# Reading a minibinder's interface with a diatom glutaminase

The target is a glutaminase from the diatom order Thalassiosirales, or possibly one domain of it. Its binding site combines helices and loops, with nonpolar side chains lying among charged and polar ones.

Target sequence: MTSAKVLNAIAILLGCVESQDWQTFEKMTLSNPKTFRALCKAIARCEEFHGMTLLHAVVRYDPPLTIVGKMIDICPDLPSAMDCLGRTPLHVAAGLGASSGLIKLLAASWPDACTAQDEDGKTPLHFACDTSCVLFEDDSNNKSPSRAAPSHKSIRALLAVSLRPATMEDLDEMNPLEYAILSDAGMKTVKLLQQAAALTLMEPRSRSNSPVNALSVSVRAYI

Starting minibinder, 93 residues: MLTRRQFRLYLLGKLFVQQLLDRWDNSDSDSDEEFEVTLSAPLYTDEFRARVRARYDRGSGDRYVEVEFPGFRLVYEDRDGRETLRYEILEAN

This is the structural model for those sequences.
Amino acid sequence: MTSAKVLNAIAILLGCVESQDWQTFEKMTLSNPKTFRALCKAIARCEEFHGMTLLHAVVRYDPPLTIVGKMIDICPDLPSAMDCLGRTPLHVAAGLGASSGLIKLLAASWPDACTAQDEDGKTPLHFACDTSCVLFEDDSNNKSPSRAAPSHKSIRALLAVSLRPATMEDLDEMNPLEYAILSDAGMKTVKLLQQAAALTLMEPRSRSNSPVNALSVSVRAYI
Amino acid sequence: MLTRRQFRLYLLGKLFVQQLLDRWDNSDSDSDEEFEVTLSAPLYTDEFRARVRARYDRGSGDRYVEVEFPGFRLVYEDRDGRETLRYEILEAN
């Protein structure tokens, strides 16, 4: 079976990714676009990966942006691929608090990922705001990798591409701002999410340019 | 297990406490106040009135914030560097 030979090649490449040996990864695959496209097709047909692509795997390991850019140039469908839980590579990157550059690259490649909801109704912005989210199947009995607080830079990068997720609810009827408050996000992050939510709540017909705080505390002094 | 209304009160109270703590961190003033606030958010169409008791002793570093809604109280305390945030469900009169 040609798939057994291809599965062995995939295992070697995942070993390179896990060890962050990007030079070997690039030499084995990205230097020959035909080989890389064939691997992407083979992975897509392989039920053992549960819809995960090589891009889902790569974003776990702090990849160079040049490597990710080359992968997308060769296989432009990678940013839109969903695993068996409905998660795109952008969901994974957001949940890990990935760099602004990686977030922007993935989101610009397929902006609809910003509003894509996984099986729990969560967008990438939910993942970025919910530090307790389980990101990988092998972590199902544990919390996601521990993050002290949501990453302000990751959240800002996501919102720069799409504001719509700021008011979207997951299946627990929670929006990203509510998760950010629970996860002890810094006040700059809370204010950013408040502003984003306010902008999405304004009806298009109003066309108001006035900024509005979406979740604010009003104080009236009563003595 | 909190009701949905109680959970919304918890989130609004927690946000208020965070905002007050941030103001205290950017101020040189002690505080020992009791006052009423109206807490609201565009995502929650209702307004929620609360009585606040807030104390900050800069000498000891101790901080106390109580946010009391009808039927629900949120209490933040930082004493000797130990921070706690707890809630109490109150009987309605």
């Amino acid at each position: 079976m040609t798939s057994a030979k291809v599965l062995n090649a995939i295992a070697i490449l995942l070993g390179c990714v896990e060890s962050q040996d990007w030079q070997t990864f690039e030499k084995m695959t990205l230097s020959n676009p035909k080989t890389f496209r064939a691997l992407c097709k083979a992975i897509a047909r392989c039920e053992e990966f549960h819809g995960m692509t090589l891009l889902h795997a790569v974003v776990r390991y702090d990849p160079p942006l040049t490597i990710v850019g080359k992968m997308i140039d060769i296989c432009p469908d990678l940013p839109s691929a969903m695993d068996c839980l409905g998660r795109t590579p952008l969901h994974v990157a957001a949940g890990l608090g990935a760099s602004s550059g990686l977030i922007k690259l993935l989101a610009a490649s397929w902006p609809d990922a910003c509003t894509a909801q996984d099986e729990d109704g969560k967008t990438p912005l939910h993942f970025a705001c919910d530090t307790s989210c389980v990101l990988f199947e092998d972590d199902s009995n544990n919390k996601s990798p521990s993050r002290a607080a949501p990453s302000h830079k990751s959240i800002r990068a996501l919102l720069a591409v799409s504001l719509r997720p700021a008011t979207m609810e997951d299946l627990d009827e929670m929006n990203p701002l509510e998760y950010a408050i629970l996860s002890d996000a810094g006040m700059k992050t809370v204010k950013l999410l408040q502003q984003a939510a306010a902008l999405t709540l304004m009806e298009p017909r109003s066309r108001s340019n006035s900024p509005v705080n979406a979740l604010s505390v009003s104080v009236r002094a009563y003595i | 297990m909190l009701t949905r209304r109680q959970f919304r009160l918890y989130l609004l109270g927690k946000l208020f406490v965070q905002q007050l703590l941030d103001r205290w961190d950017n101020s040189d003033s002690d505080s020992d106040e009791e006052f009423e606030v109206t807490l609201s958010a565009p995502l929650y169409t209702d307004e929620f009135r609360a009585r606040v008791r807030a104390r900050y002793d800069r000498g000891s570093g101790d901080r106390y914030v109580e946010v009391e809604f009808p039927g629900f109280r949120l209490v933040y305390e930082d004493r000797d560097g130990r921070e706690t945030l707890r809630y109490e469900i109150l009987e309605a009169n």

All structures and outcomes here are computed predictions, not laboratory measurements.

At the start, the binder's first helix lies against target Met174, Glu178, Ile181, Leu182 and Met187. Its first strand meets the target's C-terminal stretch, and its loop residue Tyr44 hydrogen-bonds to target Glu178. Every edit is to the binder, and each mutant is made from and compared with the best design so far, the incumbent.

## 1. Alanine 41 to methionine

Applied to this binder, alanine 41 to methionine is predicted to benefit binding greatly. Alanine in this loop only grazes target Leu215, whereas methionine rests against target Leu177 and Ile181. Its neighbours engage too: binder Pro42 meets target Ala197, and binder Leu43 meets target Thr167. The long, flexible side chain probably anchors the loop on a nonpolar patch that alanine cannot reach. This mutant becomes the incumbent.

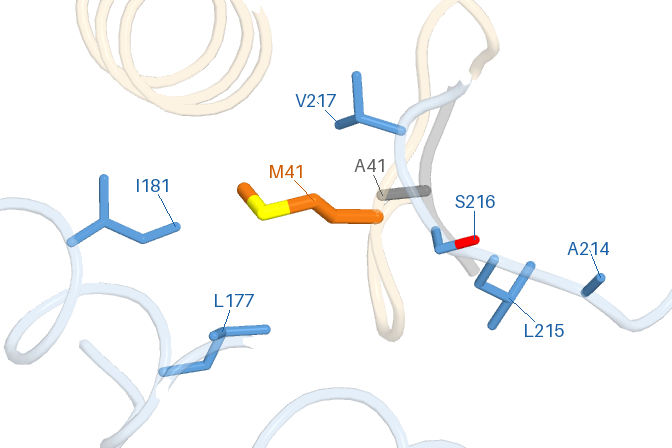
Alanine 41 to methionine near target Leu177, Ile181 and Leu215, with the old side chain gray, the new one orange and target residues blue. These views use one predicted model apiece and draw its polar contacts as dashes; only those that persist from model to model count as bonds in the text.

## 2. Glutamate 36 to serine, leucine 43 to phenylalanine

Checked in silico, glutamate 36 to serine with leucine 43 to phenylalanine looks like a downgrade. Strand position 36 loses its backbone hydrogen bond with target Tyr222. In the loop, phenylalanine trades target Thr167 and Leu201 for Leu177, Glu178 and Ala197, while binder Met41 loses target Leu177. The ring may crowd the methionine, but either edit could be responsible. Neither is kept.

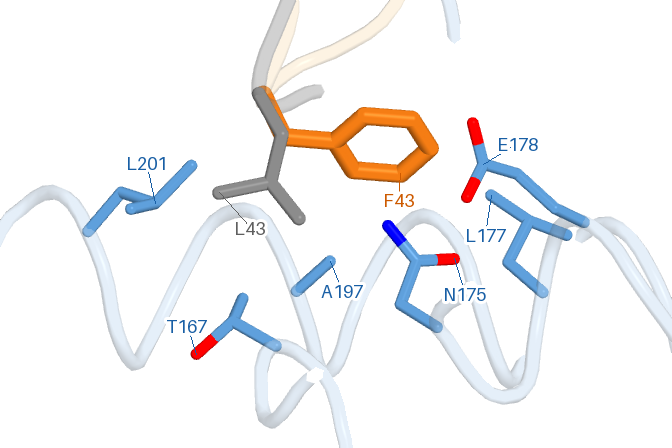
Leucine 43 to phenylalanine among target Thr167, Asn175, Leu177 and Leu201.

## 3. Leucine 11 to tyrosine, glutamate 36 to glutamine

Against the incumbent, the mutant with leucine 11 to tyrosine and glutamate 36 to glutamine is predicted to bind far more weakly. Helix residue Leu11 normally nestles against target Glu178, Ile181 and Leu182, where a larger ring with a hydroxyl may fit poorly. The mutant cannot be placed reliably, so the fate of those contacts and of the strand's hydrogen bond is unknown.

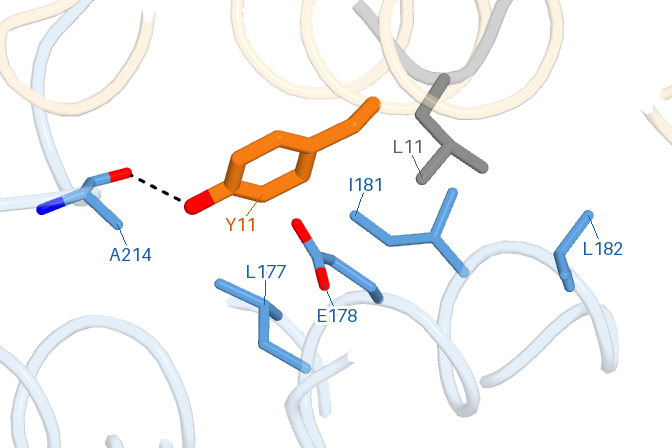
Leucine 11 to tyrosine beside target Glu178, Ile181 and Leu182.

## 4. Valine 37 to alanine, proline 42 to leucine

Changing valine 37 to alanine and proline 42 to leucine sharply decreases predicted affinity. In the incumbent, strand residue Val37 only brushes the target's tail, while loop residue Pro42 sits against target Leu177 and Ala197. No dependable pose emerges for the mutant. Losing valine's strand preference or proline's rigidity might disturb the binder's shape.

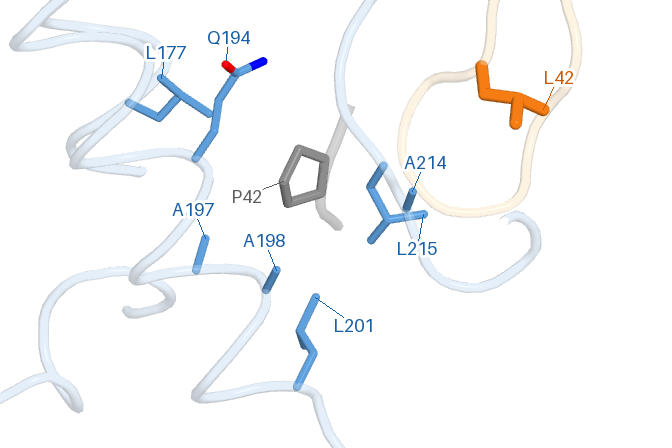
Proline 42 to leucine, overlaid on the earlier pose near target Leu177 and Ala197.

## 5. Arginine 8 to phenylalanine

With arginine 8 to phenylalanine, the binder's modelled hold loosens greatly. Arg8, in the first helix, has no consistent target partner, and the mutant's placement is uncertain, so contacts do not explain the result.

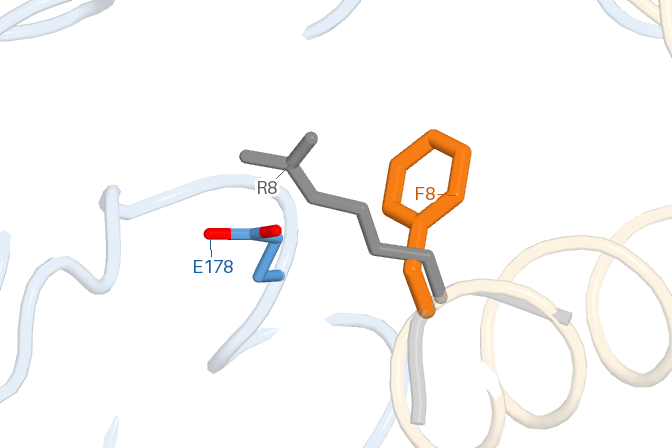
Arginine 8 to phenylalanine, overlaid on the earlier pose with target Glu178.

## 6. Methionine 41 to glutamate

Methionine 41 to glutamate, placed in the incumbent, shifts predicted binding very unfavorably. Glutamate leaves target Leu177 and Ile181 and hydrogen-bonds to target Gln194. Neighbouring loop contacts rearrange, and binder Leu15 loses target Ile181. A new polar bond apparently cannot repay the lost packing. Taken with alanine, this suggests that position 41 needs both reach and nonpolar character, and Met41 stays.

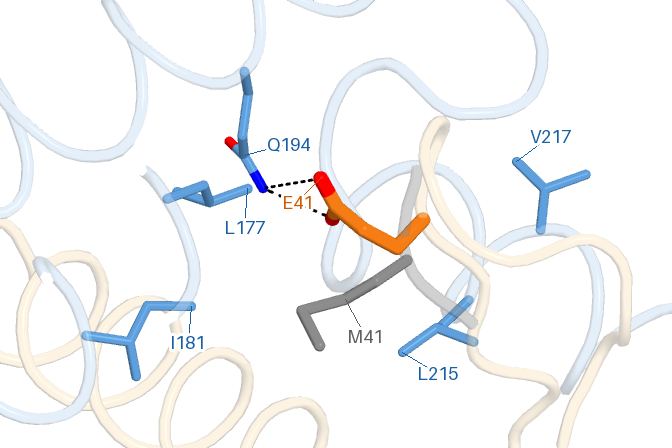
Methionine 41 to glutamate near target Leu177, Ile181 and Gln194.

## 7. Phenylalanine 35 to tyrosine, valine 37 to glutamate

Applied together, phenylalanine 35 to tyrosine and valine 37 to glutamate are predicted to be roughly neutral. Position 35 gives up target Ile223, neither new residue keeps a regular contact, and the pose shifts. These strand side chains therefore seem to add little to the interface. The incumbent stands.

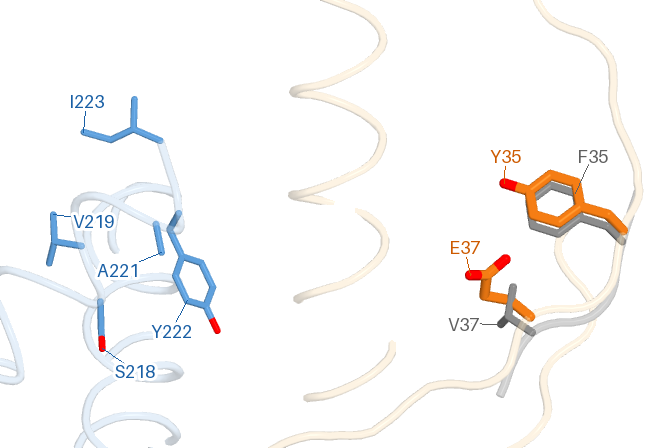
Phenylalanine 35 to tyrosine and valine 37 to glutamate beside target Val219, Tyr222 and Ile223.

## 8. Lysine 14 to arginine, glutamate 36 to serine

In silico, lysine 14 to arginine with glutamate 36 to serine looks like a major downgrade. Helix residue Lys14 lies against target Ile181 and forms a salt bridge with target Asp184. Arginine keeps the charge, but its broad, flat tip may not suit that geometry. The mutant has no trustworthy pose, and the serine edit could also be the cause.

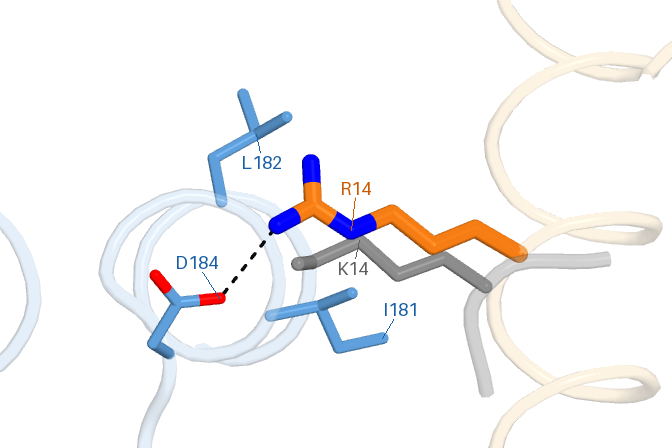
Lysine 14 to arginine beside target Ile181, Leu182 and Asp184.

## 9. Glutamine 18 to tryptophan, glutamate 36 to isoleucine

The mutant with glutamine 18 to tryptophan and glutamate 36 to isoleucine is expected to bind more weakly than the incumbent. On the helix, glutamine touches target Met187, while tryptophan also reaches target Ile181, Asp184 and Val190. The pose shifts and binder Lys14 gains a hydrogen bond to the backbone of target Ile181, but position 36 loses target Tyr222. A broader footprint at one position does not guarantee a better design.

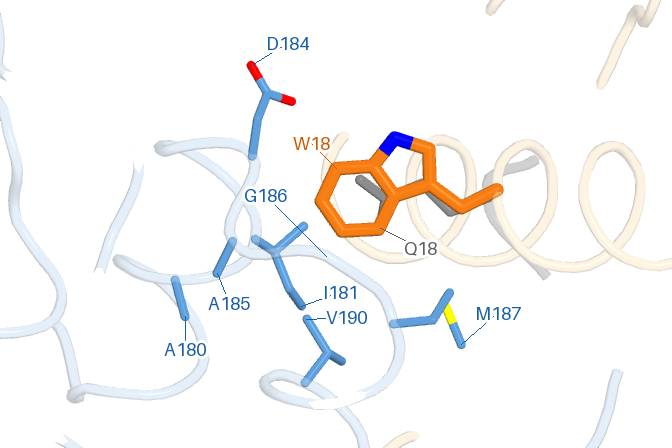
Glutamine 18 to tryptophan among target Ile181, Asp184, Met187 and Val190.

## 10. Lysine 14 to isoleucine, glutamate 36 to glutamine

Changing lysine 14 to isoleucine and glutamate 36 to glutamine greatly decreases computed affinity. No reliable pose results, but uncharged isoleucine cannot preserve the salt bridge to target Asp184. That is a plausible cost, although the same glutamine edit also accompanies the large loss in mutant 3.

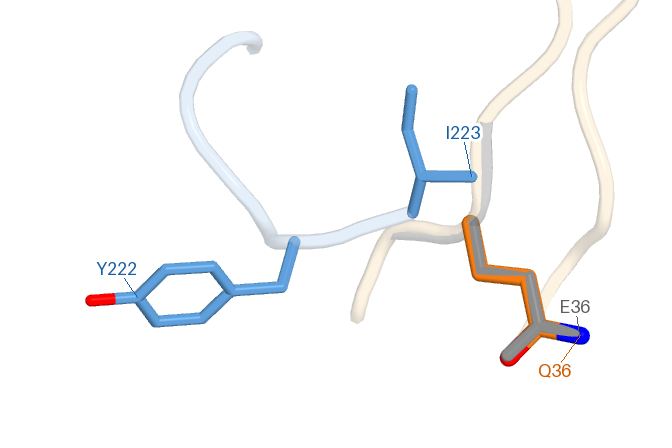
Glutamate 36 to glutamine, overlaid on the earlier pose beside target Tyr222 and Ile223.

## 11. Proline 42 to isoleucine

With proline 42 to isoleucine, the predicted hold is essentially unchanged. Isoleucine keeps target Ala197, drops Leu177, and adds Gln194, Ala198, Leu201 and Leu215. Proline's ring thus seems dispensable, yet the extra packing brings no evident reward. The incumbent keeps Pro42.

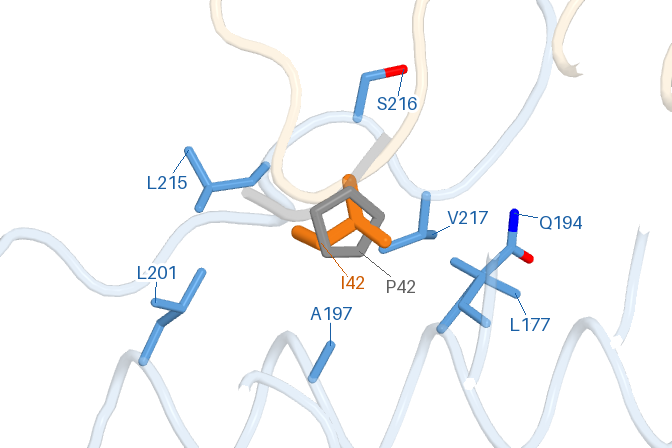
Proline 42 to isoleucine near target Gln194, Ala197, Leu201 and Leu215.

## 12. Glutamine 19 to glutamate, leucine 43 to threonine

Glutamine 19 to glutamate and leucine 43 to threonine, placed in the incumbent, shift predicted binding favorably. Helix position 19 keeps target Met187 and adds a salt bridge to target Lys191. In the loop, leucine's packing against target Thr167, Asn175 and Leu201 gives way to a hydrogen bond from threonine to Asn175. The pose shifts, and binder Pro42 gains target Ala198. Either polar pairing could explain the gain, and both edits enter the new incumbent.

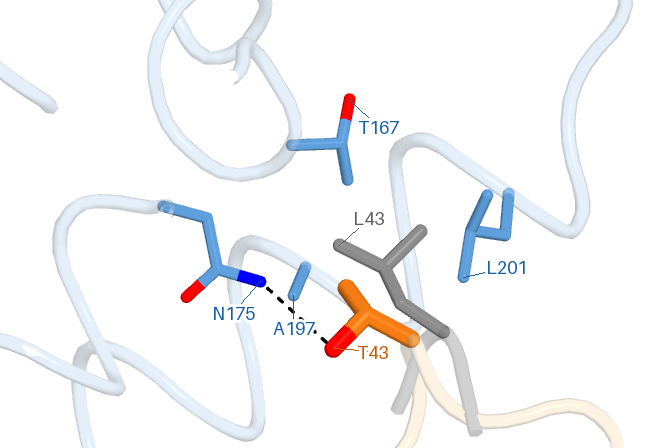
Leucine 43 to threonine near target Thr167, Asn175 and Leu201.

## 13. Leucine 15 to histidine, tyrosine 44 to phenylalanine

Applied together, leucine 15 to histidine and tyrosine 44 to phenylalanine are predicted to be highly detrimental. Helix residue Leu15 covers target Ile181, Met187 and Val190, a greasy surface unlikely to suit polar histidine. In the loop, phenylalanine lacks the hydroxyl that Tyr44 can offer target Glu178. The mutant's pose is unresolved, and the two possible costs cannot be separated.

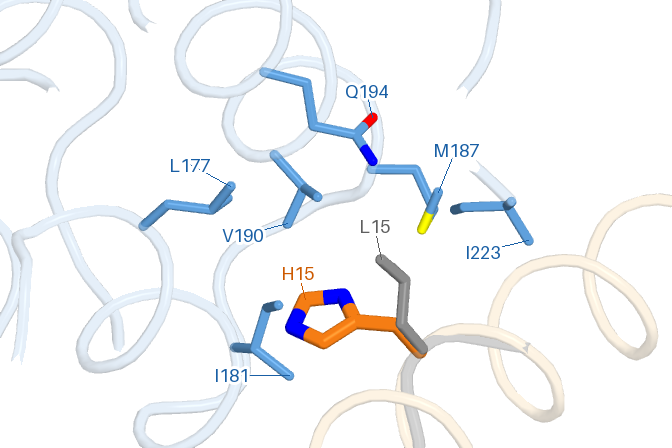
Leucine 15 to histidine, overlaid on the earlier pose near target Ile181, Met187 and Val190.

## 14. Phenylalanine 16 to glutamine, glutamine 18 to leucine

Checked in silico, phenylalanine 16 to glutamine with glutamine 18 to leucine looks like an upgrade. Helix position 16 gives up only a glancing contact with target Ile223, while position 18 moves from target Met187 to Ile181. Binder Lys14 gains hydrogen bonds to the backbone of target Ile181 and Leu182, though binder Leu15 loses target Val190. Leucine may seat the helix better, and glutamine may suit a position outside the interface. Both edits are carried forward.

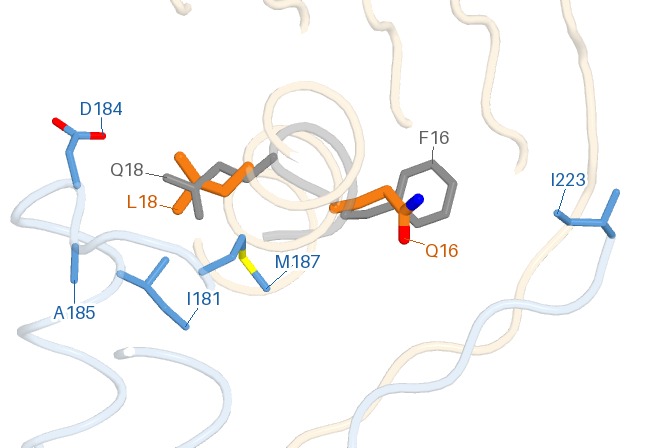
Phenylalanine 16 to glutamine and glutamine 18 to leucine, with target Ile181, Met187 and Ile223.

## 15. Proline 42 to valine

The proline 42 to valine mutant is predicted to bind about as well as the incumbent. Valine meets the same target residues, Gln194, Ala197 and Ala198, though binder Thr43 loses target Thr167. One compact nonpolar side chain apparently substitutes for another, and the edit is not kept.

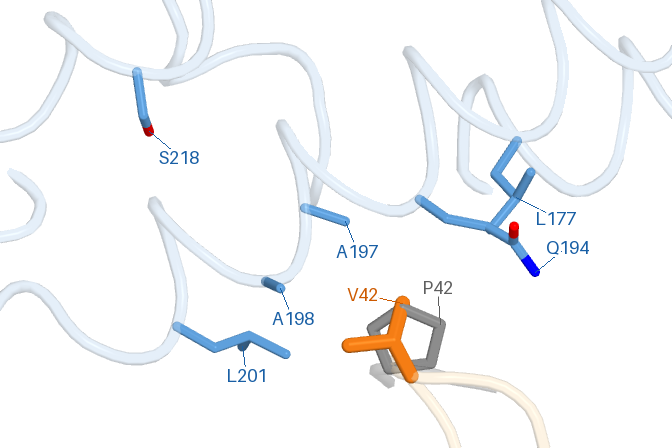
Proline 42 to valine beside target Gln194, Ala197 and Ala198.

## What this target wants

The best design is mutant 14, predicted to bind far better than the start, with a confidently modelled interface. It carries Gln16, Leu18, Glu19, Met41 and Thr43.

Final sequence: MLTRRQFRLYLLGKLQVLELLDRWDNSDSDSDEEFEVTLSMPTYTDEFRARVRARYDRGSGDRYVEVEFPGFRLVYEDRDGRETLRYEILEAN

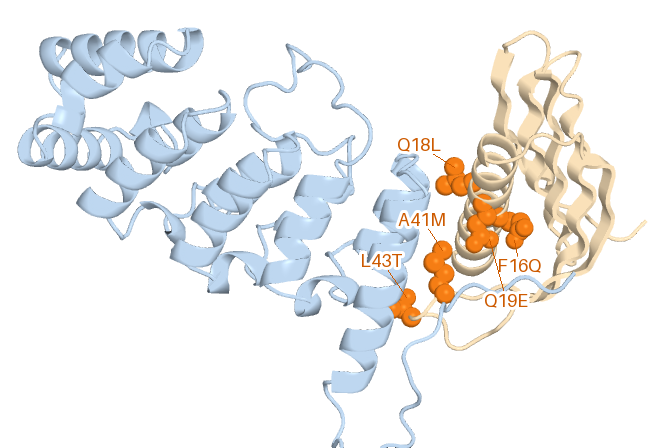
The final complex, with the target pale blue, the binder pale orange and side chains that differ from the start as orange spheres.

The predictions favor a helix and loop that together cover target Leu177, Ile181, Leu182 and Met187. The clearest lesson is a long nonpolar side chain at binder position 41. Beside it, position 42 accepts proline, valine or isoleucine, while Thr43 and Tyr44 supply hydrogen bonds to target Asn175 and Glu178.

On the helix, the favored design presents nonpolar Phe7, Leu11, Leu15 and Leu18, with Lys14 facing target Asp184. Phe7 is untested, and evidence for the others comes from paired edits. Binder Glu19 still touches target Met187, but its salt bridge is absent from the final model.

The predictions argue against glutamate at binder position 41 and phenylalanine at 8 and, less directly, against polar rings at 11 or 15 and replacing Lys14. Keeping Glu36 also looks prudent: every mutant altering it fares worse, although it is never edited alone and has no steady contact in the final interface.